The target was a PilZ domain-containing protein from Methylobacteriaceae.

Target sequence: MGGGLPPKRRRMPYGMGQVRTGSDECDLTFTVDLIGVRRDATRGLQAGDVLEVDLVAGAGASTAVCRTTDGATVGALAAFRGLVSLLGCLGQGVRFEALIEDVGATRCTVTVTRAEA

Starting antibody Fv, numbered sequentially along each chain: VH: QVQLQQSGPRLVRPSQTLSLTCAISGDSVSKLYVWWSWIRQSPSRGLEWLGRTFYLGSWFNDYAVSVKSRITVNPDTSRNQFTLQLNSVTPEDTALYYCARDWLSGSSSSGATTDYWGQGTLVTVSS VL: QSALTQPASVSGSPGQSITISCTGTSSDVDEYSYVNWYQQHPDKAPKVLLYEDSKRASGVSSRFSGSKSGNTASLTISGLQAEDQADYHCSSYDSSGEQVFGGGTKLTVL

Co-folded model of the target and the binder:
Amino acid sequence: MGGGLPPKRRRMPYGMGQVRTGSDECDLTFTVDLIGVRRDATRGLQAGDVLEVDLVAGAGASTAVCRTTDGATVGALAAFRGLVSLLGCLGQGVRFEALIEDVGATRCTVTVTRAEA
Amino acid sequence: QVQLQQSGPRLVRPSQTLSLTCAISGDSVSKLYVWWSWIRQSPSRGLEWLGRTFYLGSWFNDYAVSVKSRITVNPDTSRNQFTLQLNSVTPEDTALYYCARDWLSGSSSSGATTDYWGQGTLVTVSS
Amino acid sequence: QSALTQPASVSGSPGQSITISCTGTSSDVDEYSYVNWYQQHPDKAPKVLLYEDSKRASGVSSRFSGSKSGNTASLTISGLQAEDQADYHCSSYDSSGEQVFGGGTKLTVL
Repeated sequence: MGGGLPPKRRRMPYGMGQVRTGSDECDLTFTVDLIGVRRDATRGLQAGDVLEVDLVAGAGASTAVCRTTDGATVGALAAFRGLVSLLGCLGQGVRFEALIEDVGATRCTVTVTRAEA
Repeated sequence: QVQLQQSGPRLVRPSQTLSLTCAISGDSVSKLYVWWSWIRQSPSRGLEWLGRTFYLGSWFNDYAVSVKSRITVNPDTSRNQFTLQLNSVTPEDTALYYCARDWLSGSSSSGATTDYWGQGTLVTVSS
Repeated sequence: QSALTQPASVSGSPGQSITISCTGTSSDVDEYSYVNWYQQHPDKAPKVLLYEDSKRASGVSSRFSGSKSGNTASLTISGLQAEDQADYHCSSYDSSGEQVFGGGTKLTVL
């Protein structure tokens, strides 16, 4: 009968995100889990929605966050092998988008790809 | 070595505001991938998480549903500390209060590890 | 009702092994939720022993080990010593992102 738990999303293991490099050093593609996912920001999101990828700096380090078009922060990229390359490209002004593959109240998995003008 | 040093009054009257401060050494309140939390402990309730503040490109807060209407947790980057304010206290708020750092593992789901704790402040709310 | 259930007390003799259980009691803390373990001596703050079910925090003796099967996490202390007498707390984060704690287990070393 009904009432079973919904299936948990698949997680990419830490450091196991897949990075693909095209003919340009910034033609990157990878799938990664977000961490620190904001329940308020995931309301109304679904698979197939696209988020913006923004560089942020904290004390002694940088990372990237995914934001809705309204500017709400959904979460930060989990650490993975290609993160340093992505941060470098973002720092050069290259734009990236994050396609939502799976999203729940406090979880979000995205595929990050270079955005074209 | 990260150290968390708490300060604040130990006696608060009912209906007043409980205010505590947690000073951080060996780390920064604006460090990425960490949360700065308040947790309390009482004989009747055990350990009870109250709320957190953290920096992820902007400042965010999360509060336990049980205290959400009365709690504020604020960072102070200039003094490298964070504070707890709990309004309208009652004797049920009598507890040992801890500040803590939560570390967010990149391999975990939405959770963290509470890897550093302050020394604790016993706050009594007298009837 | 706590989302994590621990026995109120356990005891053992020096040199023995003991196990403390921590069971999720709701859908908000299940077999996919990581469990952390904290040790607390009297009049002291808790300190982390294990995180992500079984990983030892820095400086923690290999006598402390963790496992999880289904929605039950276990902390095992082998080669029990007098200084292991303390309270032990399991903890996790629920589906709303709130931290939750078990009720705690008092370990007595006889």

All structures and binding effects described here were computed, and none was measured.

The first step was heavy-chain Leu32Asn, in CDR-H1, where the leucine lay against target Gly58, Ser62 and Thr63. With this swap in place, the binder was predicted to fall far short of the parent sequence, meaning the best design so far. No reliable pose emerged, and the swap was dropped. Asparagine is similar in size but polar, which suggested that this patch favored a nonpolar side chain.

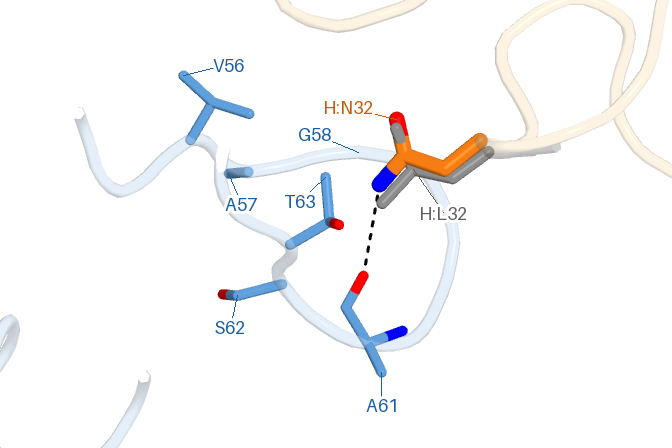
Heavy-chain Leu32Asn is shown with the old side chain gray, the new one orange, and target residues including Gly58, Ser62 and Thr63 blue. These views use one predicted model apiece and draw its polar contacts as dashes; the text goes by what most predictions agree on, which may be fewer bonds.

Next came heavy-chain Gly57Tyr, at a CDR-H2 glycine that grazed target Val56 and Arg67. Relative to the parent sequence, it made the antibody a much poorer predicted binder. The complex could not be modelled with confidence. The ring may have lacked room, or the loop may have needed glycine's backbone freedom.

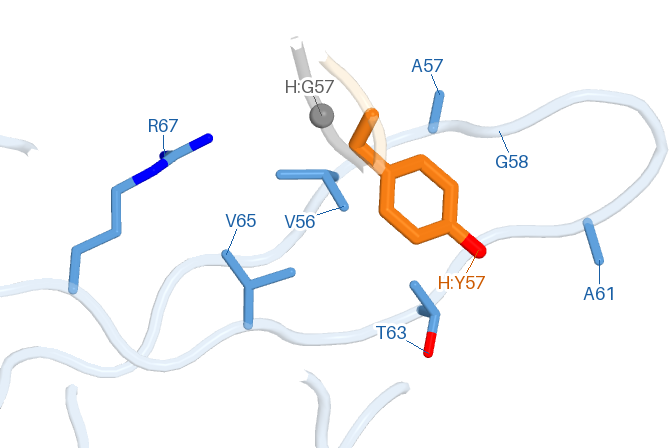
Heavy-chain Gly57Tyr appears with target Val56, Val65 and Arg67.

Heavy-chain Gly106Glu changed a CDR-H3 residue that lightly touched target Ala78 and Ala79. The predicted affinity trailed that of the parent sequence by a wide margin. No dependable pose was found, but a long, charged side chain plausibly suited these small nonpolar neighbors poorly.

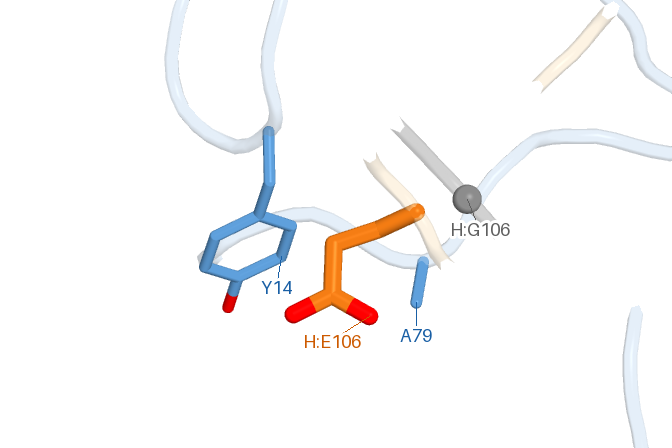
Heavy-chain Gly106Glu appears with target Tyr14 and Ala79.

The following step joined heavy-chain Leu56Ile/Gly57Arg to light-chain Ser95Asp. Leu56 had rested on target Val65 and Ala76, Gly57 had skimmed target Val56 and Arg67, and the Ser95 backbone had hydrogen-bonded to target Thr106. Compared with the parent sequence, this binder showed a large loss of computed affinity. Its placement was uncertain, and no single swap could be blamed, although the new arginine might have been repelled by target Arg67.

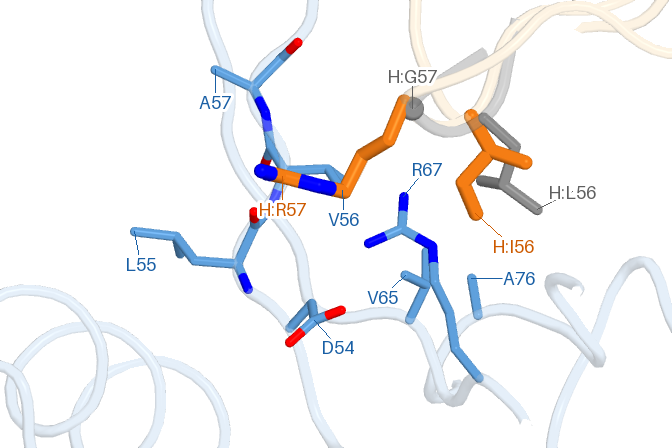
Heavy-chain Leu56Ile/Gly57Arg is laid onto the earlier pose, with target Val65, Arg67 and Ala76.

Heavy-chain Leu104Asp/Gly106Ala was then paired with light-chain Tyr34Leu. The old residues made only glancing contacts: Leu104 with target Ile35 and Gly36, Gly106 with target Ala78 and Ala79, and Tyr34 with target Arg11. With these swaps, the modelled binder greatly underperformed the parent sequence. It had no trustworthy pose, and such slight contacts did not explain the loss.

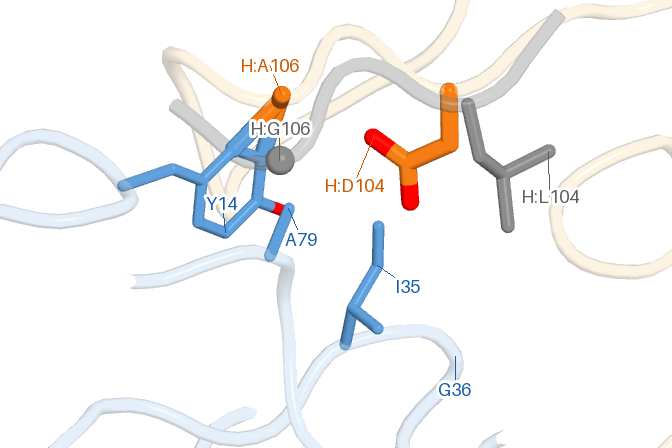
Heavy-chain Leu104Asp/Gly106Ala appears with target Ile35, Gly36 and Ala79.

Another step combined heavy-chain Ser107Tyr with light-chain Tyr32Glu/Asp94Ser. Ser107 had brushed target Arg11, Tyr32 had leaned on target Lys8, and Asp94 had no lasting contact. Relative to the parent sequence, the result was a far poorer predicted binder. No clear binding mode emerged. Lost aromatic packing on the lysine was one possible cause among several.

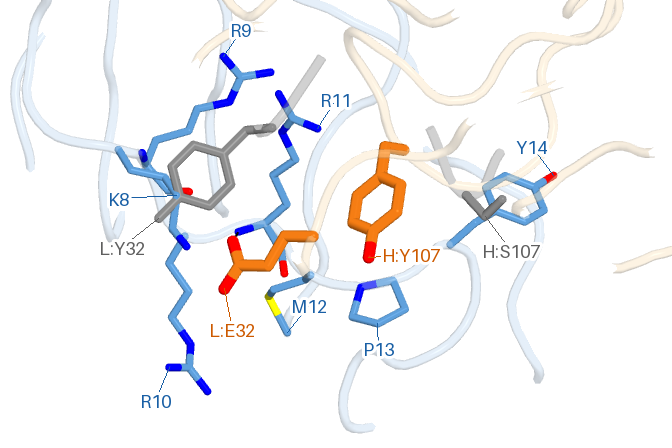
Heavy-chain Ser107Tyr and light-chain Tyr32Glu appear with target Lys8 through Tyr14.

With the starting design still the parent, heavy-chain Tyr55Trp enlarged a CDR-H2 ring that just reached target Ala57 and Gly58. The predicted affinity exceeded that of the parent sequence, and the swap was carried forward. Trp55 hydrogen-bonded to the backbone of target Ala57, while heavy-chain Ser30 gained a backbone-to-backbone hydrogen bond with target Ala59. The indole NH probably offered a better-placed donor than the tyrosine hydroxyl had.

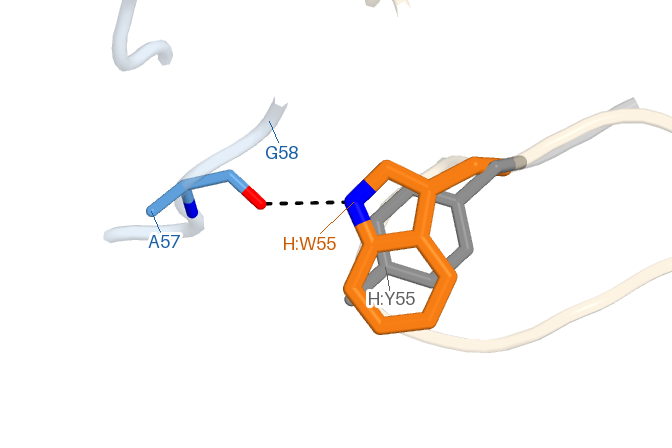
Heavy-chain Tyr55Trp appears with target Ala57 and Gly58.

On this new parent, heavy-chain Lys31Asn replaced a CDR-H1 lysine that grazed target Ala59. The binder showed a steep drop in computed affinity from the parent sequence. It could not be placed reliably, and the lysine's faint contact offered no explanation.

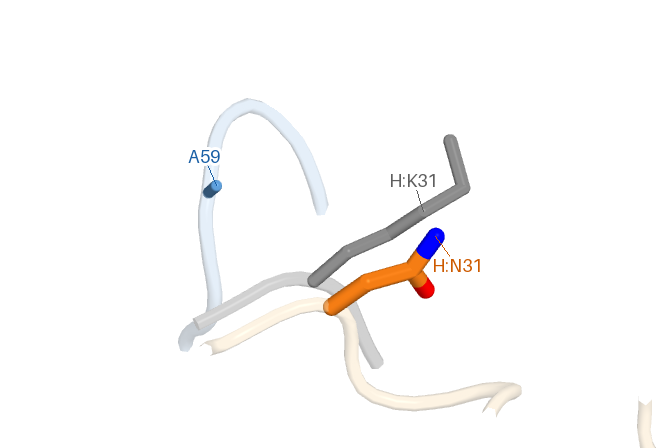
Heavy-chain Lys31Asn appears with target Ala59.

Heavy-chain Phe60His altered a CDR-H2 ring nestled against target Arg38 and Thr73. With histidine in place, the binder was predicted to perform far below the parent sequence. His60 still lay against Arg38 and added a hydrogen bond to it, but no longer packed against Thr73. Heavy-chain Leu56 and Ser110 also lost their packing on target Val65 and Thr106, respectively. In this setting, the new bond apparently did not repay the lost packing.

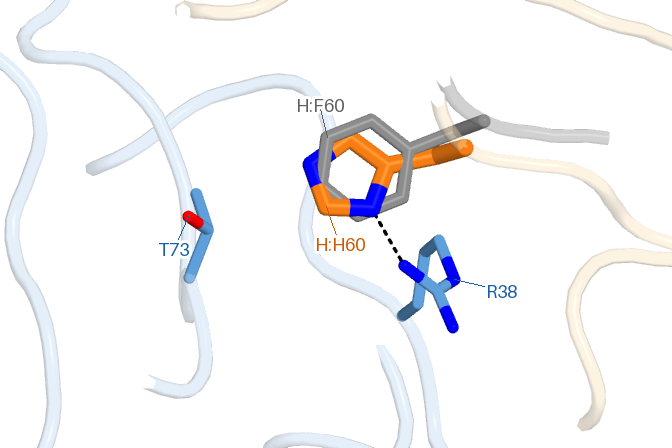
Heavy-chain Phe60His appears with target Arg38 and Thr73.

Heavy-chain Leu32Gly/Ser108Arg/Ser110Thr followed. Leu32 had covered target Gly58, Ser62 and Thr63, Ser108 had no steady partner, and Ser110 had packed against and hydrogen-bonded to target Thr106. Relative to the parent sequence, the swaps made a much weaker predicted binder. Its pose was unresolved. Removing the leucine side chain was a plausible cause, given the first step, but was not tested separately.

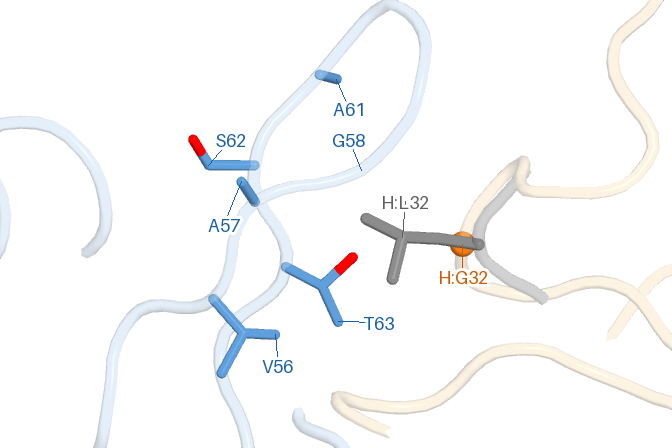
Heavy-chain Leu32Gly appears with target Gly58, Ser62 and Thr63.

The next step was heavy-chain Tyr33Val/Leu104Asp/Gly106Pro. Tyr33, in CDR-H1, had pressed against target Ile35 and Thr63 and hydrogen-bonded to target Thr63 and the Leu77 backbone. Leu104 had skimmed target Ile35 and Gly36, and Gly106 target Ala78. The expected affinity lagged far behind that of the parent sequence, and no convincing complex formed in the model. Valine lacks tyrosine's reach and hydroxyl, though the added charge or rigid proline could also have been responsible.

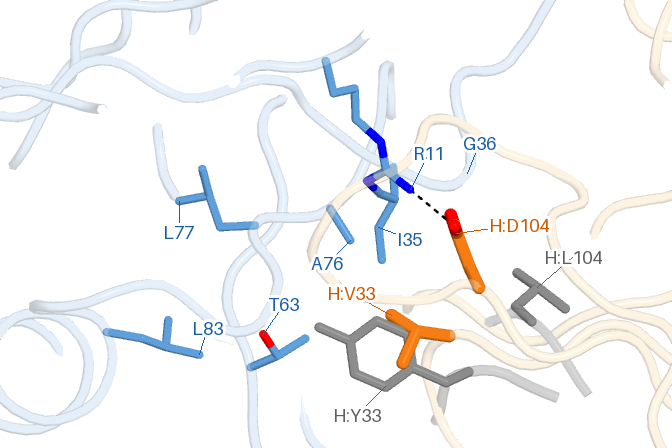
Heavy-chain Tyr33Val/Leu104Asp appears with target Ile35, Gly36, Thr63 and Leu77.

Heavy-chain Gly106Glu then returned on the Trp55 background, where the glycine lightly touched only target Ala78. In comparison to the parent sequence, the binder showed a loss of predicted affinity, though a less severe one than before. This time Glu106 settled against target Ala79. That contact probably did not cover the cost of drawing a carboxylate partly out of water.

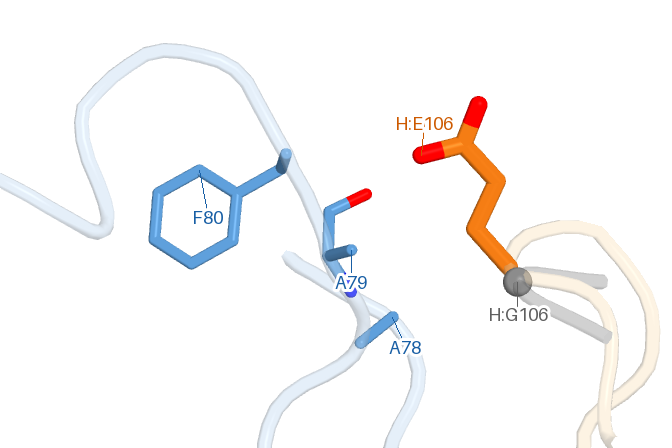
Heavy-chain Gly106Glu appears with target Ala78, Ala79 and Phe80.

Heavy-chain Ser30Asn/Leu32Phe/Tyr33Phe reworked CDR-H1. Ser30 had shared a backbone hydrogen bond with target Ala59, Leu32 had sat on target Gly58, Ser62 and Thr63, and Tyr33 had engaged target Ile35, Thr63 and Leu77. With these swaps, the modelled binder badly underperformed the parent sequence. Asn30 kept the backbone bond, Phe32 spread onto target Val56 and Ala57, and Phe33 added packing on target Leu77 and Ala78. However, the tyrosine's hydrogen bonds vanished, and heavy-chain Leu56 left target Gly75. Broader packing seemingly could not offset these losses, although the swaps were not separated.

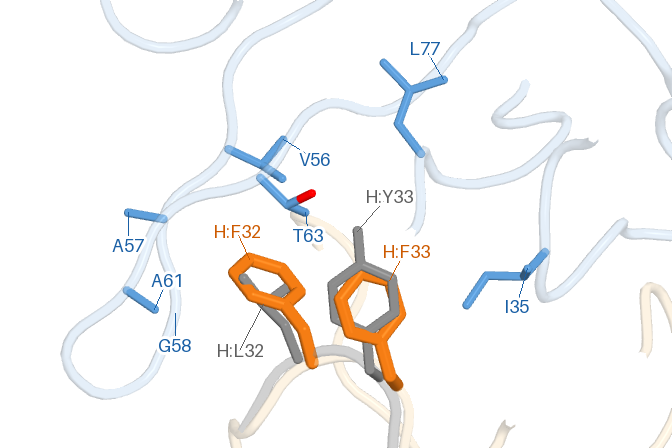
Heavy-chain Leu32Phe/Tyr33Phe appears with target Ile35, Val56, Thr63 and Leu77.

Light-chain Glu31Tyr changed a CDR-L1 residue with no persistent target contact. Relative to the parent sequence, it gave a roughly equivalent predicted binder and was not adopted. The tyrosine found no steady partner either, which probably explained the indifference.

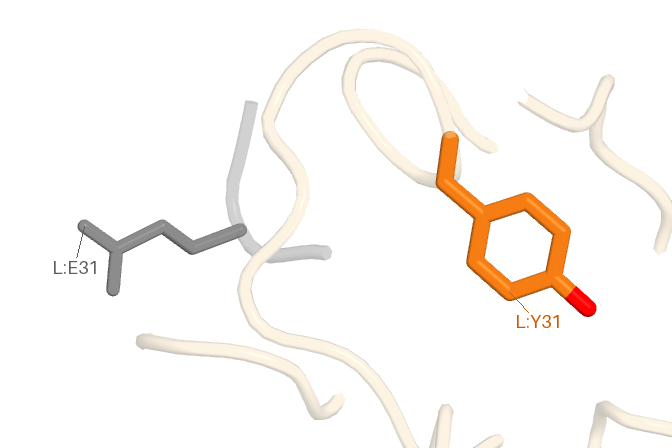
Light-chain Glu31Tyr is shown with the old binder laid onto the new pose and no target residue close enough to draw.

Heavy-chain Trp55Tyr/Leu56Ser/Gly57Tyr came next. Trp55 had bonded to the backbone of target Ala57, Leu56 had rested on target Val65, Gly75 and Ala76, and Gly57 had brushed target Val56. The computed affinity fell far below that of the parent sequence. No secure pose remained. Losing the indole, shrinking the leucine and replacing the glycine could each have contributed.

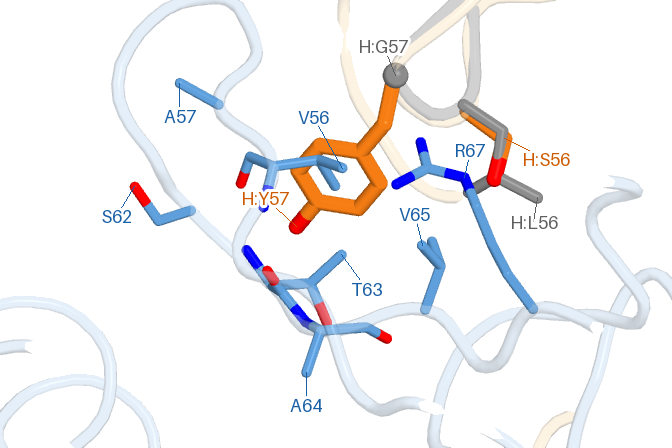
Heavy-chain Leu56Ser/Gly57Tyr is laid onto the earlier pose, with target Val56, Val65 and Arg67.

Heavy-chain Gly57Gln/Ser109Asp was combined with light-chain Ser96Ala, at residues that only grazed target Val56, Ile35 and Arg39, respectively. Compared with the parent sequence, this binder showed a large predicted loss of affinity. Its orientation was uncertain. The result fitted a preference for glycine at heavy-chain position 57 without isolating it.

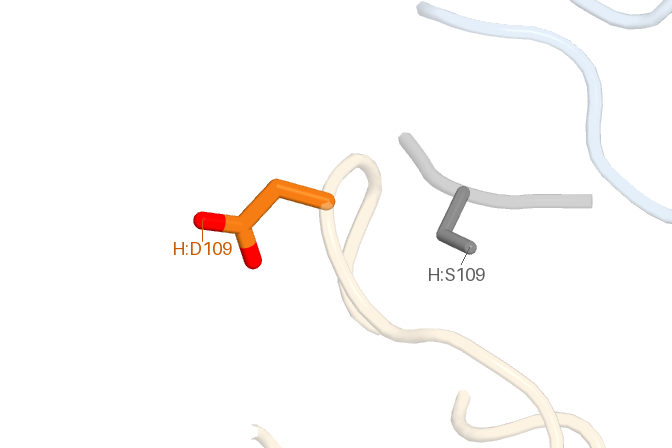
Heavy-chain Ser109Asp is laid onto the earlier pose, with no target residue close enough to draw.

Heavy-chain Phe54Asp/Phe60His was then joined to light-chain Glu31Tyr. Both CDR-H2 phenylalanines had lain against target Arg38, Phe60 also met target Thr73, and Glu31 had no steady contact. With these swaps in place, the binder was predicted to outperform the parent sequence by far, and all three were kept. Asp54 formed a salt bridge with target Arg38, His60 packed against that arginine, and Tyr31 remained unengaged. Heavy-chain Leu32 and Trp35 gained packing on target Ala57 and Gly36, respectively, and the heavy-chain Ser58 backbone hydrogen-bonded to target Arg38. In exchange, heavy-chain Ser30 lost its bond to target Ala59, Leu56 its packing on target Val65, and Asp62 its salt bridge to target Arg38.

Alone, the histidine had been strongly unfavorable and the tyrosine neutral. A reasonable inference was that aspartate and histidine together made a polar site suited to the positively charged arginine. Phe54Asp was never tested alone, however, so the credit belonged to the combination.

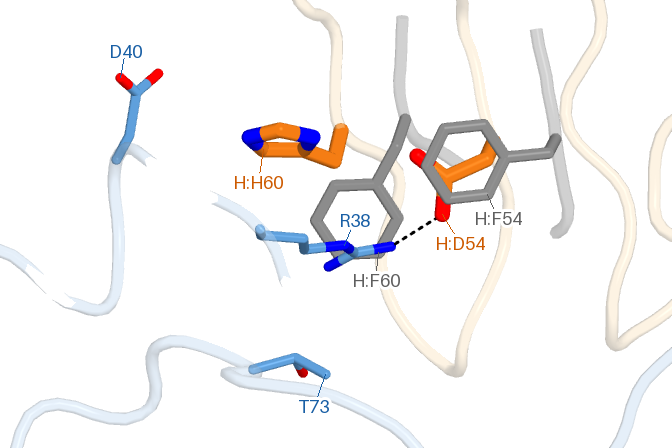
Heavy-chain Phe54Asp/Phe60His appears with target Arg38, Asp40 and Thr73.

The best design overall thus carried heavy-chain Phe54Asp/Tyr55Trp/Phe60His and light-chain Glu31Tyr. It was predicted to bind far better than the start, with a confidently modelled interface.

Final sequence: VH: QVQLQQSGPRLVRPSQTLSLTCAISGDSVSKLYVWWSWIRQSPSRGLEWLGRTDWLGSWHNDYAVSVKSRITVNPDTSRNQFTLQLNSVTPEDTALYYCARDWLSGSSSSGATTDYWGQGTLVTVSS VL: QSALTQPASVSGSPGQSITISCTGTSSDVDYYSYVNWYQQHPDKAPKVLLYEDSKRASGVSSRFSGSKSGNTASLTISGLQAEDQADYHCSSYDSSGEQVFGGGTKLTVL

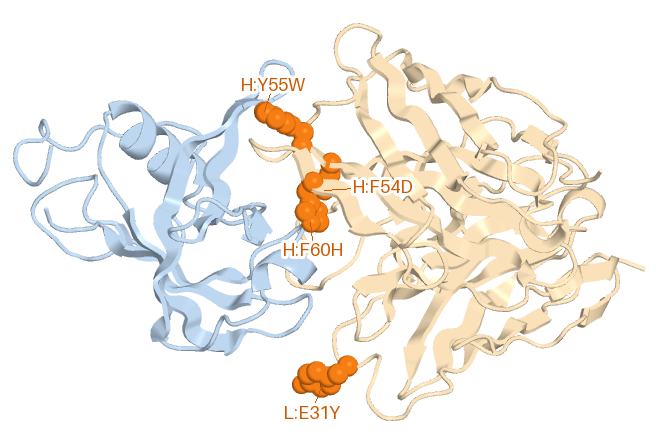
The whole final complex is shown with the target pale blue, the binder pale orange, and side chains that differ from the start as orange spheres.

The predictions favored a binder that met the target's arginines with acidic and polar partners. Target Arg38 was held by heavy-chain Asp54, Ser58 and His60, while target Arg39 formed salt bridges with heavy-chain Asp62 and light-chain Glu98. On the uncharged surface nearby, they favored nonpolar packing with well-placed hydrogen bonds, all from the heavy chain: leucine at 32 against the target stretch around Gly58 and Thr63, tyrosine at 33 bonding to target Thr63 and Leu77, tryptophan at 55 bonding to target Ala57, and leucine at 56 over target Gly75 and Ala76.

They disfavored asparagine at heavy-chain 31 or 32, bulky or charged replacements for heavy-chain Gly57 and Gly106, and histidine at heavy-chain 60 on its own. Even a residue that scarcely touched the target could be costly to change, and a swap that lowered predicted affinity alone could still belong to a favorable combination.